# Designing an antibody Fv against a PTS system glucose subfamily IIA subunit

The target is the PTS system glucose subfamily IIA subunit from Enterococcus aquimarinus.

Target sequence: MILFGLKRKETYVAFMAGKVLPLEMVKDPVFSKKIMGDGFAIEPTNGEVVAPCDGEIVTVFPTGHAYGLREKNGREILIHLGIDTVELKGKGFKPFVTEGQKVKAGDRLAEMDLELVKEAGKFTTSMLLFTTGEQVEVLKENQVVEINEKAVIQVK

Starting Fv, numbered sequentially along each chain: VH: QVQLKESGPGLVAPSQSLSITCTVSGFSLDDYYVHWVRQPPGKGLEWLGIIYGEGNTNYDSALMSRLSISKDNSKSQVFLKMNSLQSTDTAMYYCASHYITGPEALHYWGQGTLVTVSA VL: DVLMTQTPLSLPVSLGDQASISCRSSQIFKFLEFILKFEWYLQKPGQSPKLLIYKKFKRASGVPDRFSGSGSGTDFTLKISGVEAEDLGVYYCFQSVGIIKTFGGGTQLEIK

A model of the two together, with the target as the first chain:
Amino acid sequence: MILFGLKRKETYVAFMAGKVLPLEMVKDPVFSKKIMGDGFAIEPTNGEVVAPCDGEIVTVFPTGHAYGLREKNGREILIHLGIDTVELKGKGFKPFVTEGQKVKAGDRLAEMDLELVKEAGKFTTSMLLFTTGEQVEVLKENQVVEINEKAVIQVK
Amino acid sequence: QVQLKESGPGLVAPSQSLSITCTVSGFSLDDYYVHWVRQPPGKGLEWLGIIYGEGNTNYDSALMSRLSISKDNSKSQVFLKMNSLQSTDTAMYYCASHYITGPEALHYWGQGTLVTVSA
Amino acid sequence: DVLMTQTPLSLPVSLGDQASISCRSSQIFKFLEFILKFEWYLQKPGQSPKLLIYKKFKRASGVPDRFSGSGSGTDFTLKISGVEAEDLGVYYCFQSVGIIKTFGGGTQLEIK
């Protein structure tokens, strides 16, 4: 019996389709040094973004590039789409949620126009961070996942 | 009624360890996050660390090698431990808390306990 | 690397004056301004700190309306209209940006 290697099945689904990366590979020290918290990244193959878990939307950035979500157990998650993408001033981002909205895993949050972001000279690498300090094990590092794919990470 | 009270050693010699207990009442430690804050005499407030409802912790980066925060839910107690004390660790030590799904603001404070590090 | 600057360090006033205290978060947090959590605390002599303002601009329960928070981006101001004797003490701002939590250096509000 593996005492410390067995975990309950994770309730988090992939928030985008793409290649799963550990945070240290993100080209921004605020994220890669885990200053905002632990988590993981996806290099997206598609711009559709979904809620990774059940919760309430607590922040929608006016530019549509970042979303704050709070789970019922008090965990808070930041989903940040691209790097330095606040500088696009909303171009290439379409939110589908508003502050206060309750969501379930797989509900549509946003759409990012990957081509527009790349043409503007920005990285499309997107991050999910636990801003309440949970530690994360990345289960599918360097694998390409589908949107809503399960067991990409687990909270330690 | 939410209440917090710190209890510490008062006087501690340099190079020894500090242990302070925050005893809470009126809430479960599973439902509240607890922070530790200190204040050297005549100086400002310094955030030390937090223990979350699930028991994970984060610390001030400058002090993290010397700090440990833990809790015992059955005793309603949170513990601050600091190793390798120096005279500059002389301070009033506070615990403070807030509800896990509420606004992250320090709504409840203990009265503080003074710890003096002197030979 | 200074994460937050609070000014002034000392603010002498006469009773009835308006007082204004400023805090500025590091520019490294500017792109995360919408998740930045910000509060103001008052510590009266011999007492524990007491929450005045949270969620940047919301007064805590029992705080008089002469206290107001304002600001945008990473710049925040606490204003006190008509300072009373009970308002004297040291004011601290406090920020949380993800797992990083920082007090300002403090502002002593004192009689001129």

All structures and binding outcomes here are computed predictions, not measurements.

## Light-chain F34->Y

The starting Fv is the first template. Its light-chain F34 rests against target F61 and P62. What does adding a hydroxyl do?

Result: Predicted affinity is essentially unchanged, and the template stays. Tyrosine keeps both contacts, suggesting that the shared ring does the work.

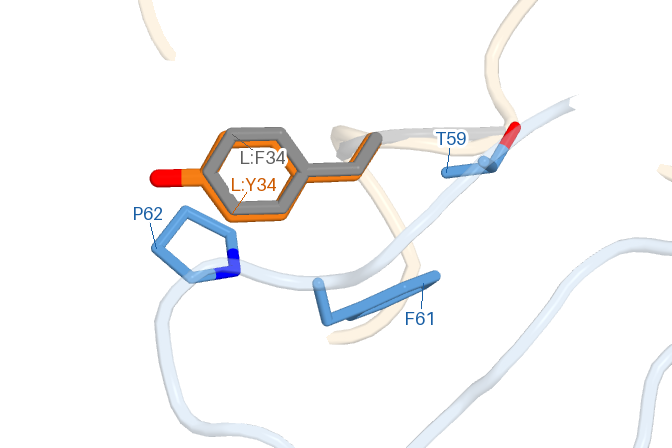
Light-chain F34->Y beside target T59, F61 and P62, with the old side chain gray, the new one orange and target residues blue. In every panel, a dashed line is a polar contact in that particular model; a bond that most other predictions lack is treated as absent in the text.

## Heavy-chain Y52->L + E54->W

Heavy-chain Y52 lies against target T132 and hydrogen-bonds to its backbone. Heavy-chain E54 forms a salt bridge with target R75 but sits near the like-charged E134. How do hydrophobic replacements fare?

Result: The modelled interaction gets far weaker, and neither swap is kept. No reliable pose emerges, so blaming the lost polar groups is only a guess.

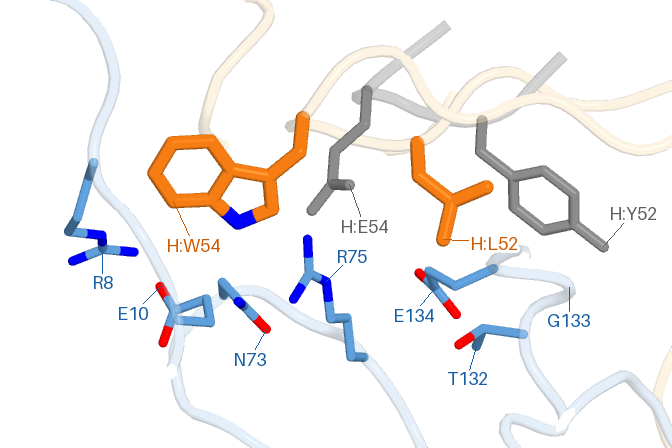
Heavy-chain Y52->L + E54->W with target residues including R75, T132 and E134.

## Heavy-chain N56->H

Heavy-chain N56 only grazes the target loop of T132, G133 and E134. What changes with histidine?

Result: This swap is expected to enhance affinity, and the variant becomes the template. Histidine hydrogen-bonds to the target T132 backbone and leans on G133 and E134. Its flat, polar ring probably suits a loop where glycine leaves the backbone accessible.

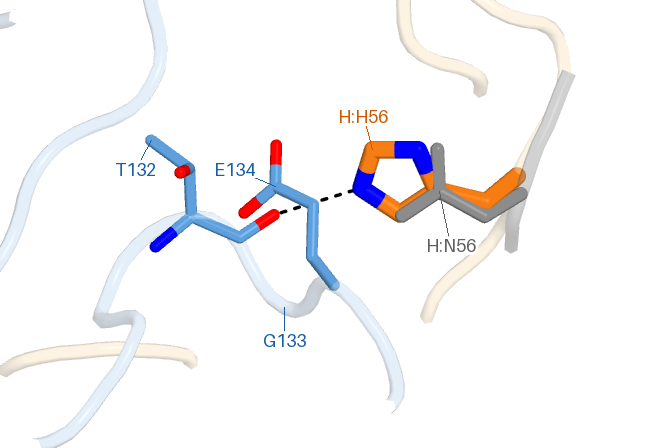
Heavy-chain N56->H beside target T132, G133 and E134.

## Heavy-chain E54->L + I100->V

Heavy-chain E54 pairs with target R75 near E134, while heavy-chain I100 brushes target N73 and G74. What follows from removing the charge and shortening the isoleucine?

Result: Predicted affinity is lower, so the template stands. Leucine contacts target N73, and valine remains marginal. Losing the salt bridge may outweigh relief from repulsion, though the swaps are not tested separately.

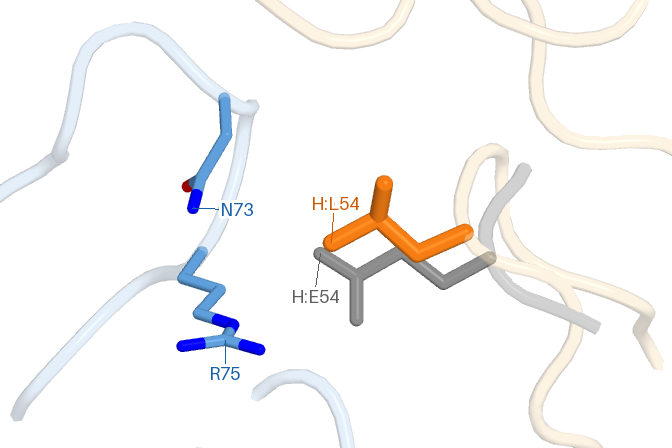
Heavy-chain E54->L beside target N73 and R75.

## Heavy-chain N58->Q + light-chain F31->Y + I99->R

Heavy-chain N58 skims target T132 and G133. Light-chain F31 contacts target V30 and F31, and light-chain I99 contacts target I35 and M36. How does this combination fare?

Result: By the model, this variant is far less likely to bind, and it is dropped. Glutamine grazes target G133, and tyrosine finds no stable partner. Arginine makes a backbone-to-backbone hydrogen bond with target I35 and touches G37, but no longer M36. Charge may suit this greasy loop poorly, although any of the swaps could contribute.

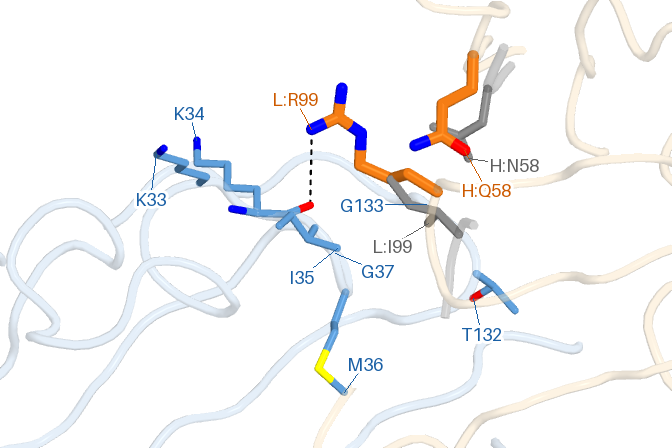
Light-chain I99->R + heavy-chain N58->Q with target K33 through G37, T132 and G133.

## Light-chain K30->P

Light-chain K30 has no lasting contact with the target. Does proline there make a difference?

Result: The swap is expected to reduce affinity and is not kept. Proline reaches target V86, and light-chain F29 takes over target V30 from light-chain F31, which gains target F61. Light-chain L32 and I35 lose target M36 and T59, respectively. Proline's constrained backbone probably rearranges the loop at a net cost.

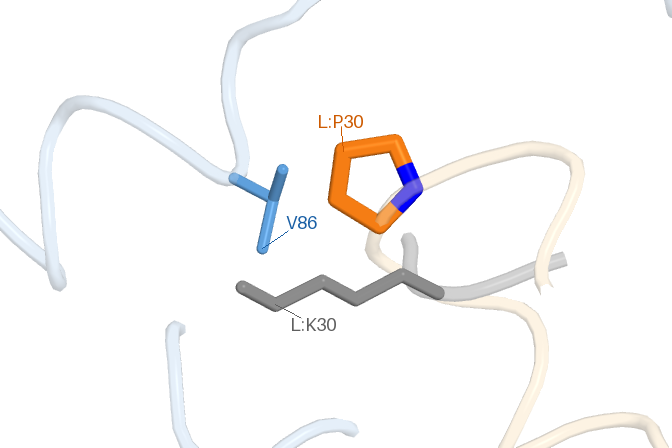
Light-chain K30->P beside target V86.

## Heavy-chain Y52->N + light-chain F34->V

Heavy-chain Y52 holds target T132 through packing and a hydrogen bond, while light-chain F34 covers target F61 and P62. What happens when smaller side chains replace both rings?

Result: The modelled interaction gets weaker, and the template stays. Asparagine hydrogen-bonds to target E134, while valine retains only target F61. Heavy-chain I100 and T101 gain contacts, but heavy-chain H56 and light-chain F31 lose some. Reduced aromatic surface at either site is a plausible cause.

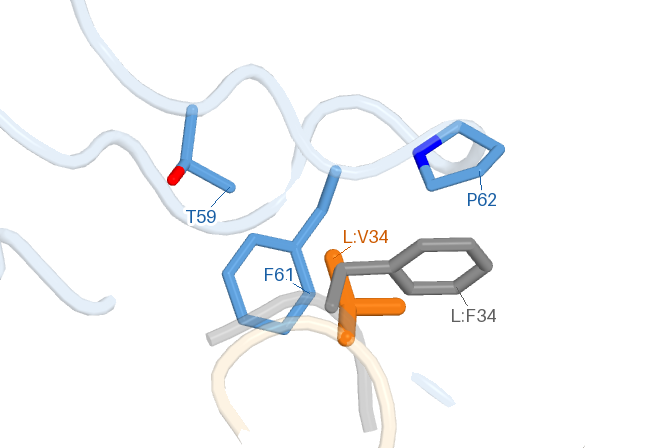
Light-chain F34->V beside target T59, F61 and P62.

## Light-chain F31->Y

Light-chain F31 sits against V30 and F31 in a target helix. What does tyrosine do on its own?

Result: Predicted affinity stays about level, and the swap is not adopted. The ring moves to target V86. This suggests that the earlier triple variant suffered from its other swaps or from their combination.

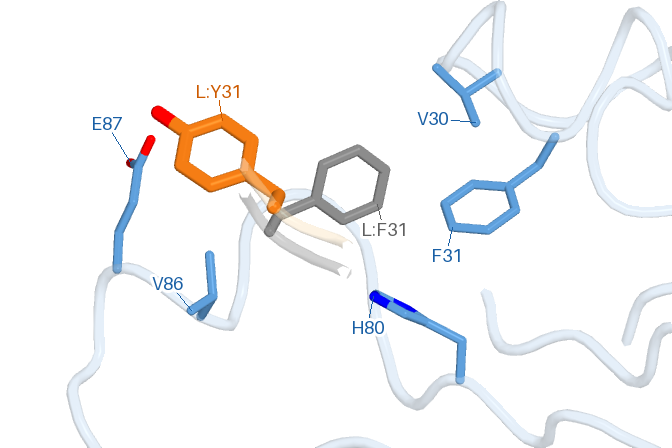
Light-chain F31->Y with target V30, F31, H80, V86 and E87.

## Heavy-chain Y33->W + light-chain V97->A

Heavy-chain Y33 hydrogen-bonds to the target G74 backbone, and light-chain V97 touches target M36. What comes of enlarging one and shrinking the other?

Result: The model finds binding about as likely as before, so the template holds. Tryptophan trades the hydrogen bond for packing against target G74 and T132, while alanine scarcely reaches M36. Gains and losses may cancel.

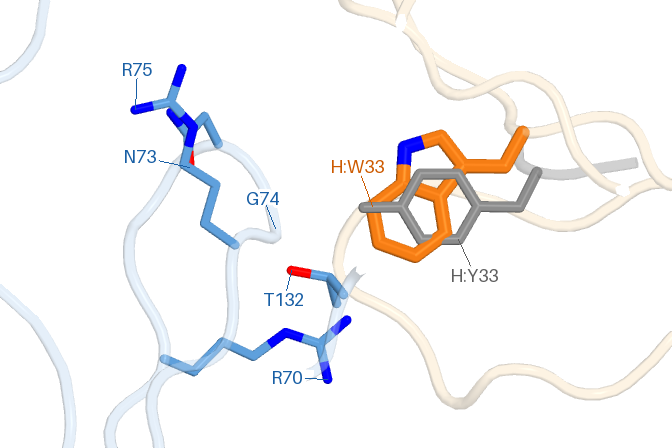
Heavy-chain Y33->W with target R70, N73, G74, R75 and T132.

## Heavy-chain E54->H + N58->L + light-chain V97->W

Heavy-chain E54 lies near both target R75 and E134, heavy-chain N58 brushes target T132 and G133, and light-chain V97 meets target M36. What is the effect of two rings and a leucine?

Result: Predicted affinity is higher, and this variant becomes the template. Histidine rests on target N73 and G74 and hydrogen-bonds to E134. Leucine meets target G133, and tryptophan meets target I35.

The pose shifts, bringing light-chain Q27 and F29 against target I35 and V30, and light-chain K30 into a salt bridge with target D84. Some contacts go, including heavy-chain Y52's hydrogen bond. Replacing repulsion with a hydrogen bond and adding hydrophobic surface may both help, but no swap can be credited alone.

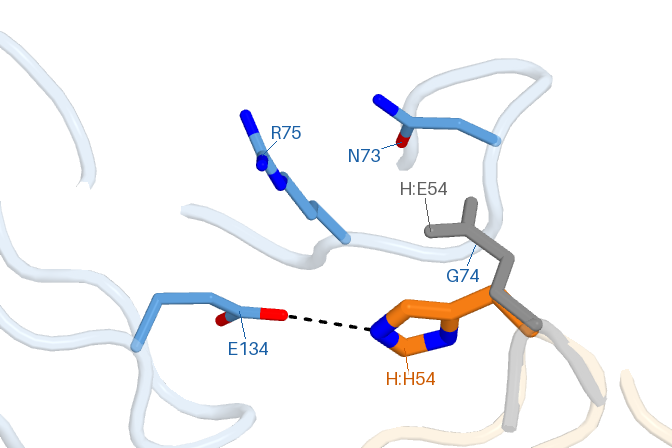
Heavy-chain E54->H with target N73, G74, R75 and E134, the old binder laid onto the new pose.

## Heavy-chain H56->N + light-chain I99->R

Heavy-chain H56 now hydrogen-bonds to the backbone of target T132 and G133. Light-chain I99 bonds backbone-to-backbone with target I35 and nestles against M36, G37 and T131. How do asparagine and arginine compare?

Result: The pair is expected to reduce affinity sharply and is discarded. In a shifted pose, asparagine touches target G133 without hydrogen bonds. Arginine keeps the backbone bond but packs only against target I35. Both positions appear to lose a close fit.

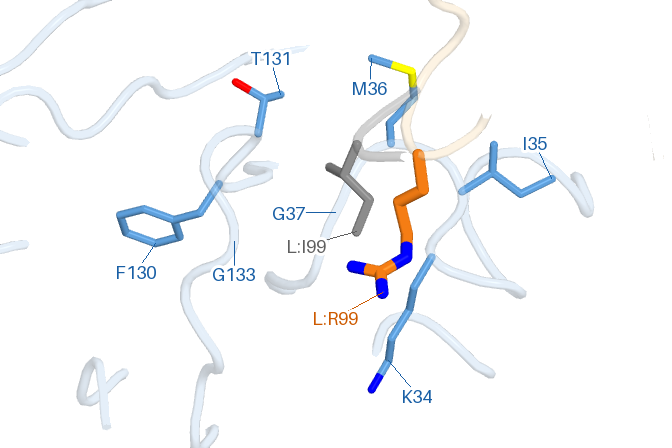
Light-chain I99->R with target residues including I35, M36, G37 and T131.

## Heavy-chain E104->D + light-chain I99->M

Heavy-chain E104 sits near the like-charged target E76, and light-chain I99 grips the target's I35 to G37 loop. What do a shorter acid and an unbranched hydrophobic residue bring?

Result: The modelled interaction gets much weaker, leaving the template in place. Aspartate gains a salt bridge with target R70 but remains near E76. Methionine touches target G37 and G133, losing the I35 backbone bond and the M36 contact. Shape may matter here as well as hydrophobicity, though aspartate could share the blame.

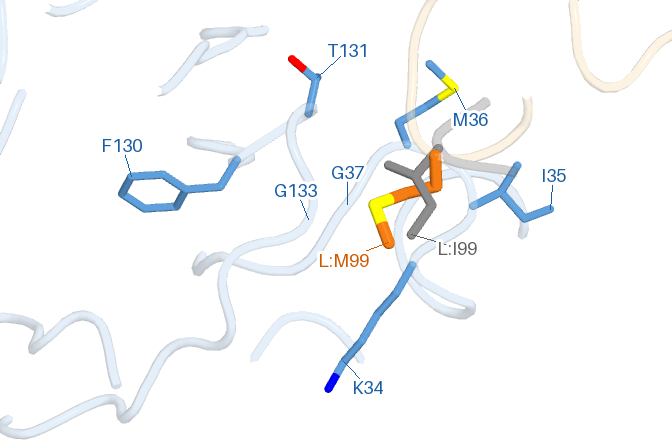
Light-chain I99->M with target residues including I35, M36, G37 and G133.

## Heavy-chain H56->N + T101->Y + light-chain I99->R

Heavy-chain T101 only just reaches target R70, while heavy-chain H56 and light-chain I99 hold the target loops around G133 and I35. What happens when tyrosine joins the asparagine and arginine swaps?

Result: Binding is far less likely than for the template, by the model, and the variant is set aside. Tyrosine does not rescue the pair, and the pose is too uncertain for contacts to explain why.

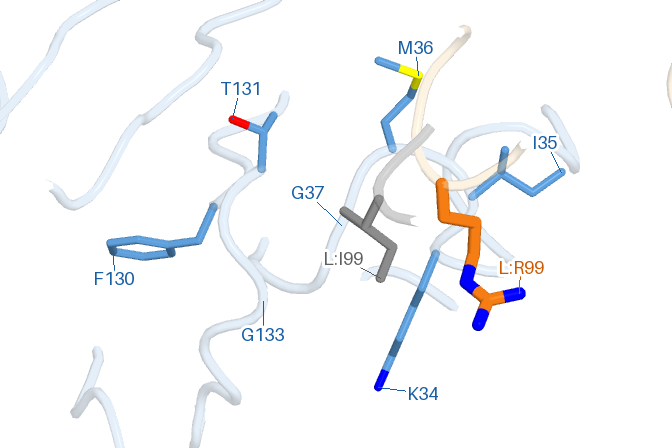
Light-chain I99->R with target K34 through G37, F130, T131 and G133.

## Heavy-chain L58->V + light-chain F29->Y

Heavy-chain L58 contacts target G133, and light-chain F29 contacts target V30. What follows from trimming the first and adding a hydroxyl to the second?

Result: The modelled interaction gets stronger, making this variant the template. Valine merely grazes target T132 and G133, and tyrosine has no persistent contact. Heavy-chain I100 gains a backbone hydrogen bond to target R70, while heavy-chain H54 leaves target N73. These contacts do not clearly explain the gain.

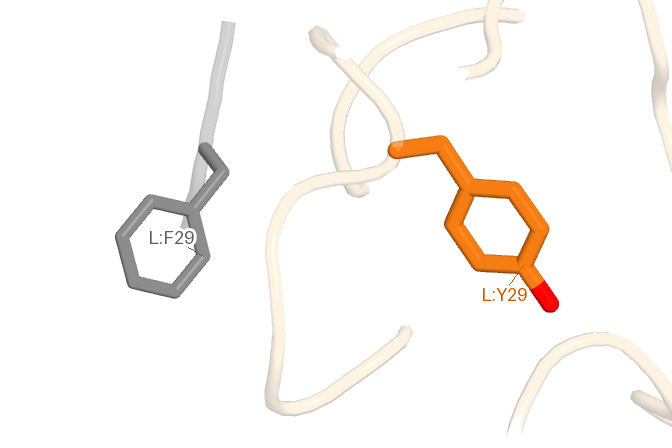
Light-chain F29->Y, the old binder laid onto the new pose, with no target residue close enough to draw.

## What the predictions favor

The best design carries heavy-chain E54->H + N56->H + N58->V and light-chain F29->Y + V97->W. Its predicted affinity is far higher than the starting Fv's, and its interface is modelled with confidence.

Final Fv: VH: QVQLKESGPGLVAPSQSLSITCTVSGFSLDDYYVHWVRQPPGKGLEWLGIIYGHGHTVYDSALMSRLSISKDNSKSQVFLKMNSLQSTDTAMYYCASHYITGPEALHYWGQGTLVTVSA VL: DVLMTQTPLSLPVSLGDQASISCRSSQIYKFLEFILKFEWYLQKPGQSPKLLIYKKFKRASGVPDRFSGSGSGTDFTLKISGVEAEDLGVYYCFQSWGIIKTFGGGTQLEIK

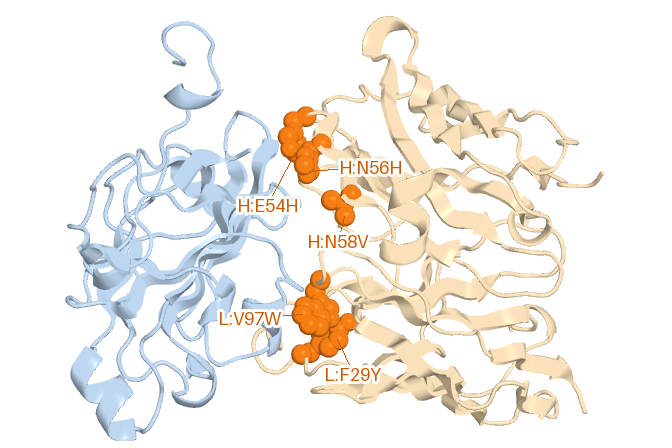
The final complex, with the target pale blue, the binder pale orange and side chains that differ from the start as orange spheres.

Around target G74 and the T132 to E134 loop, the predictions favor rings that can also hydrogen-bond. Heavy-chain H56 has the clearest support, since it raises predicted affinity alone. Heavy-chain H54 bonds to target E134, heavy-chain Y52 covers target T132, and heavy-chain Y33 bonds to target E76.

On the target's hydrophobic surface, they favor aromatic and branched side chains. Light-chain W97 covers target V30, I35 and M36, while light-chain I99 fits against target M36 and G37 and bonds to the I35 backbone. Light-chain F31 meets target F31 and H80, and light-chain F34 meets target P62. Both tolerate tyrosine in earlier templates.

The predictions disfavor proline at light-chain 30. They also disfavor variants with arginine or methionine at light-chain 99, leucine or tryptophan at heavy-chain 54, or no ring at heavy-chain 52 or light-chain 34, although these warnings all come from combined swaps.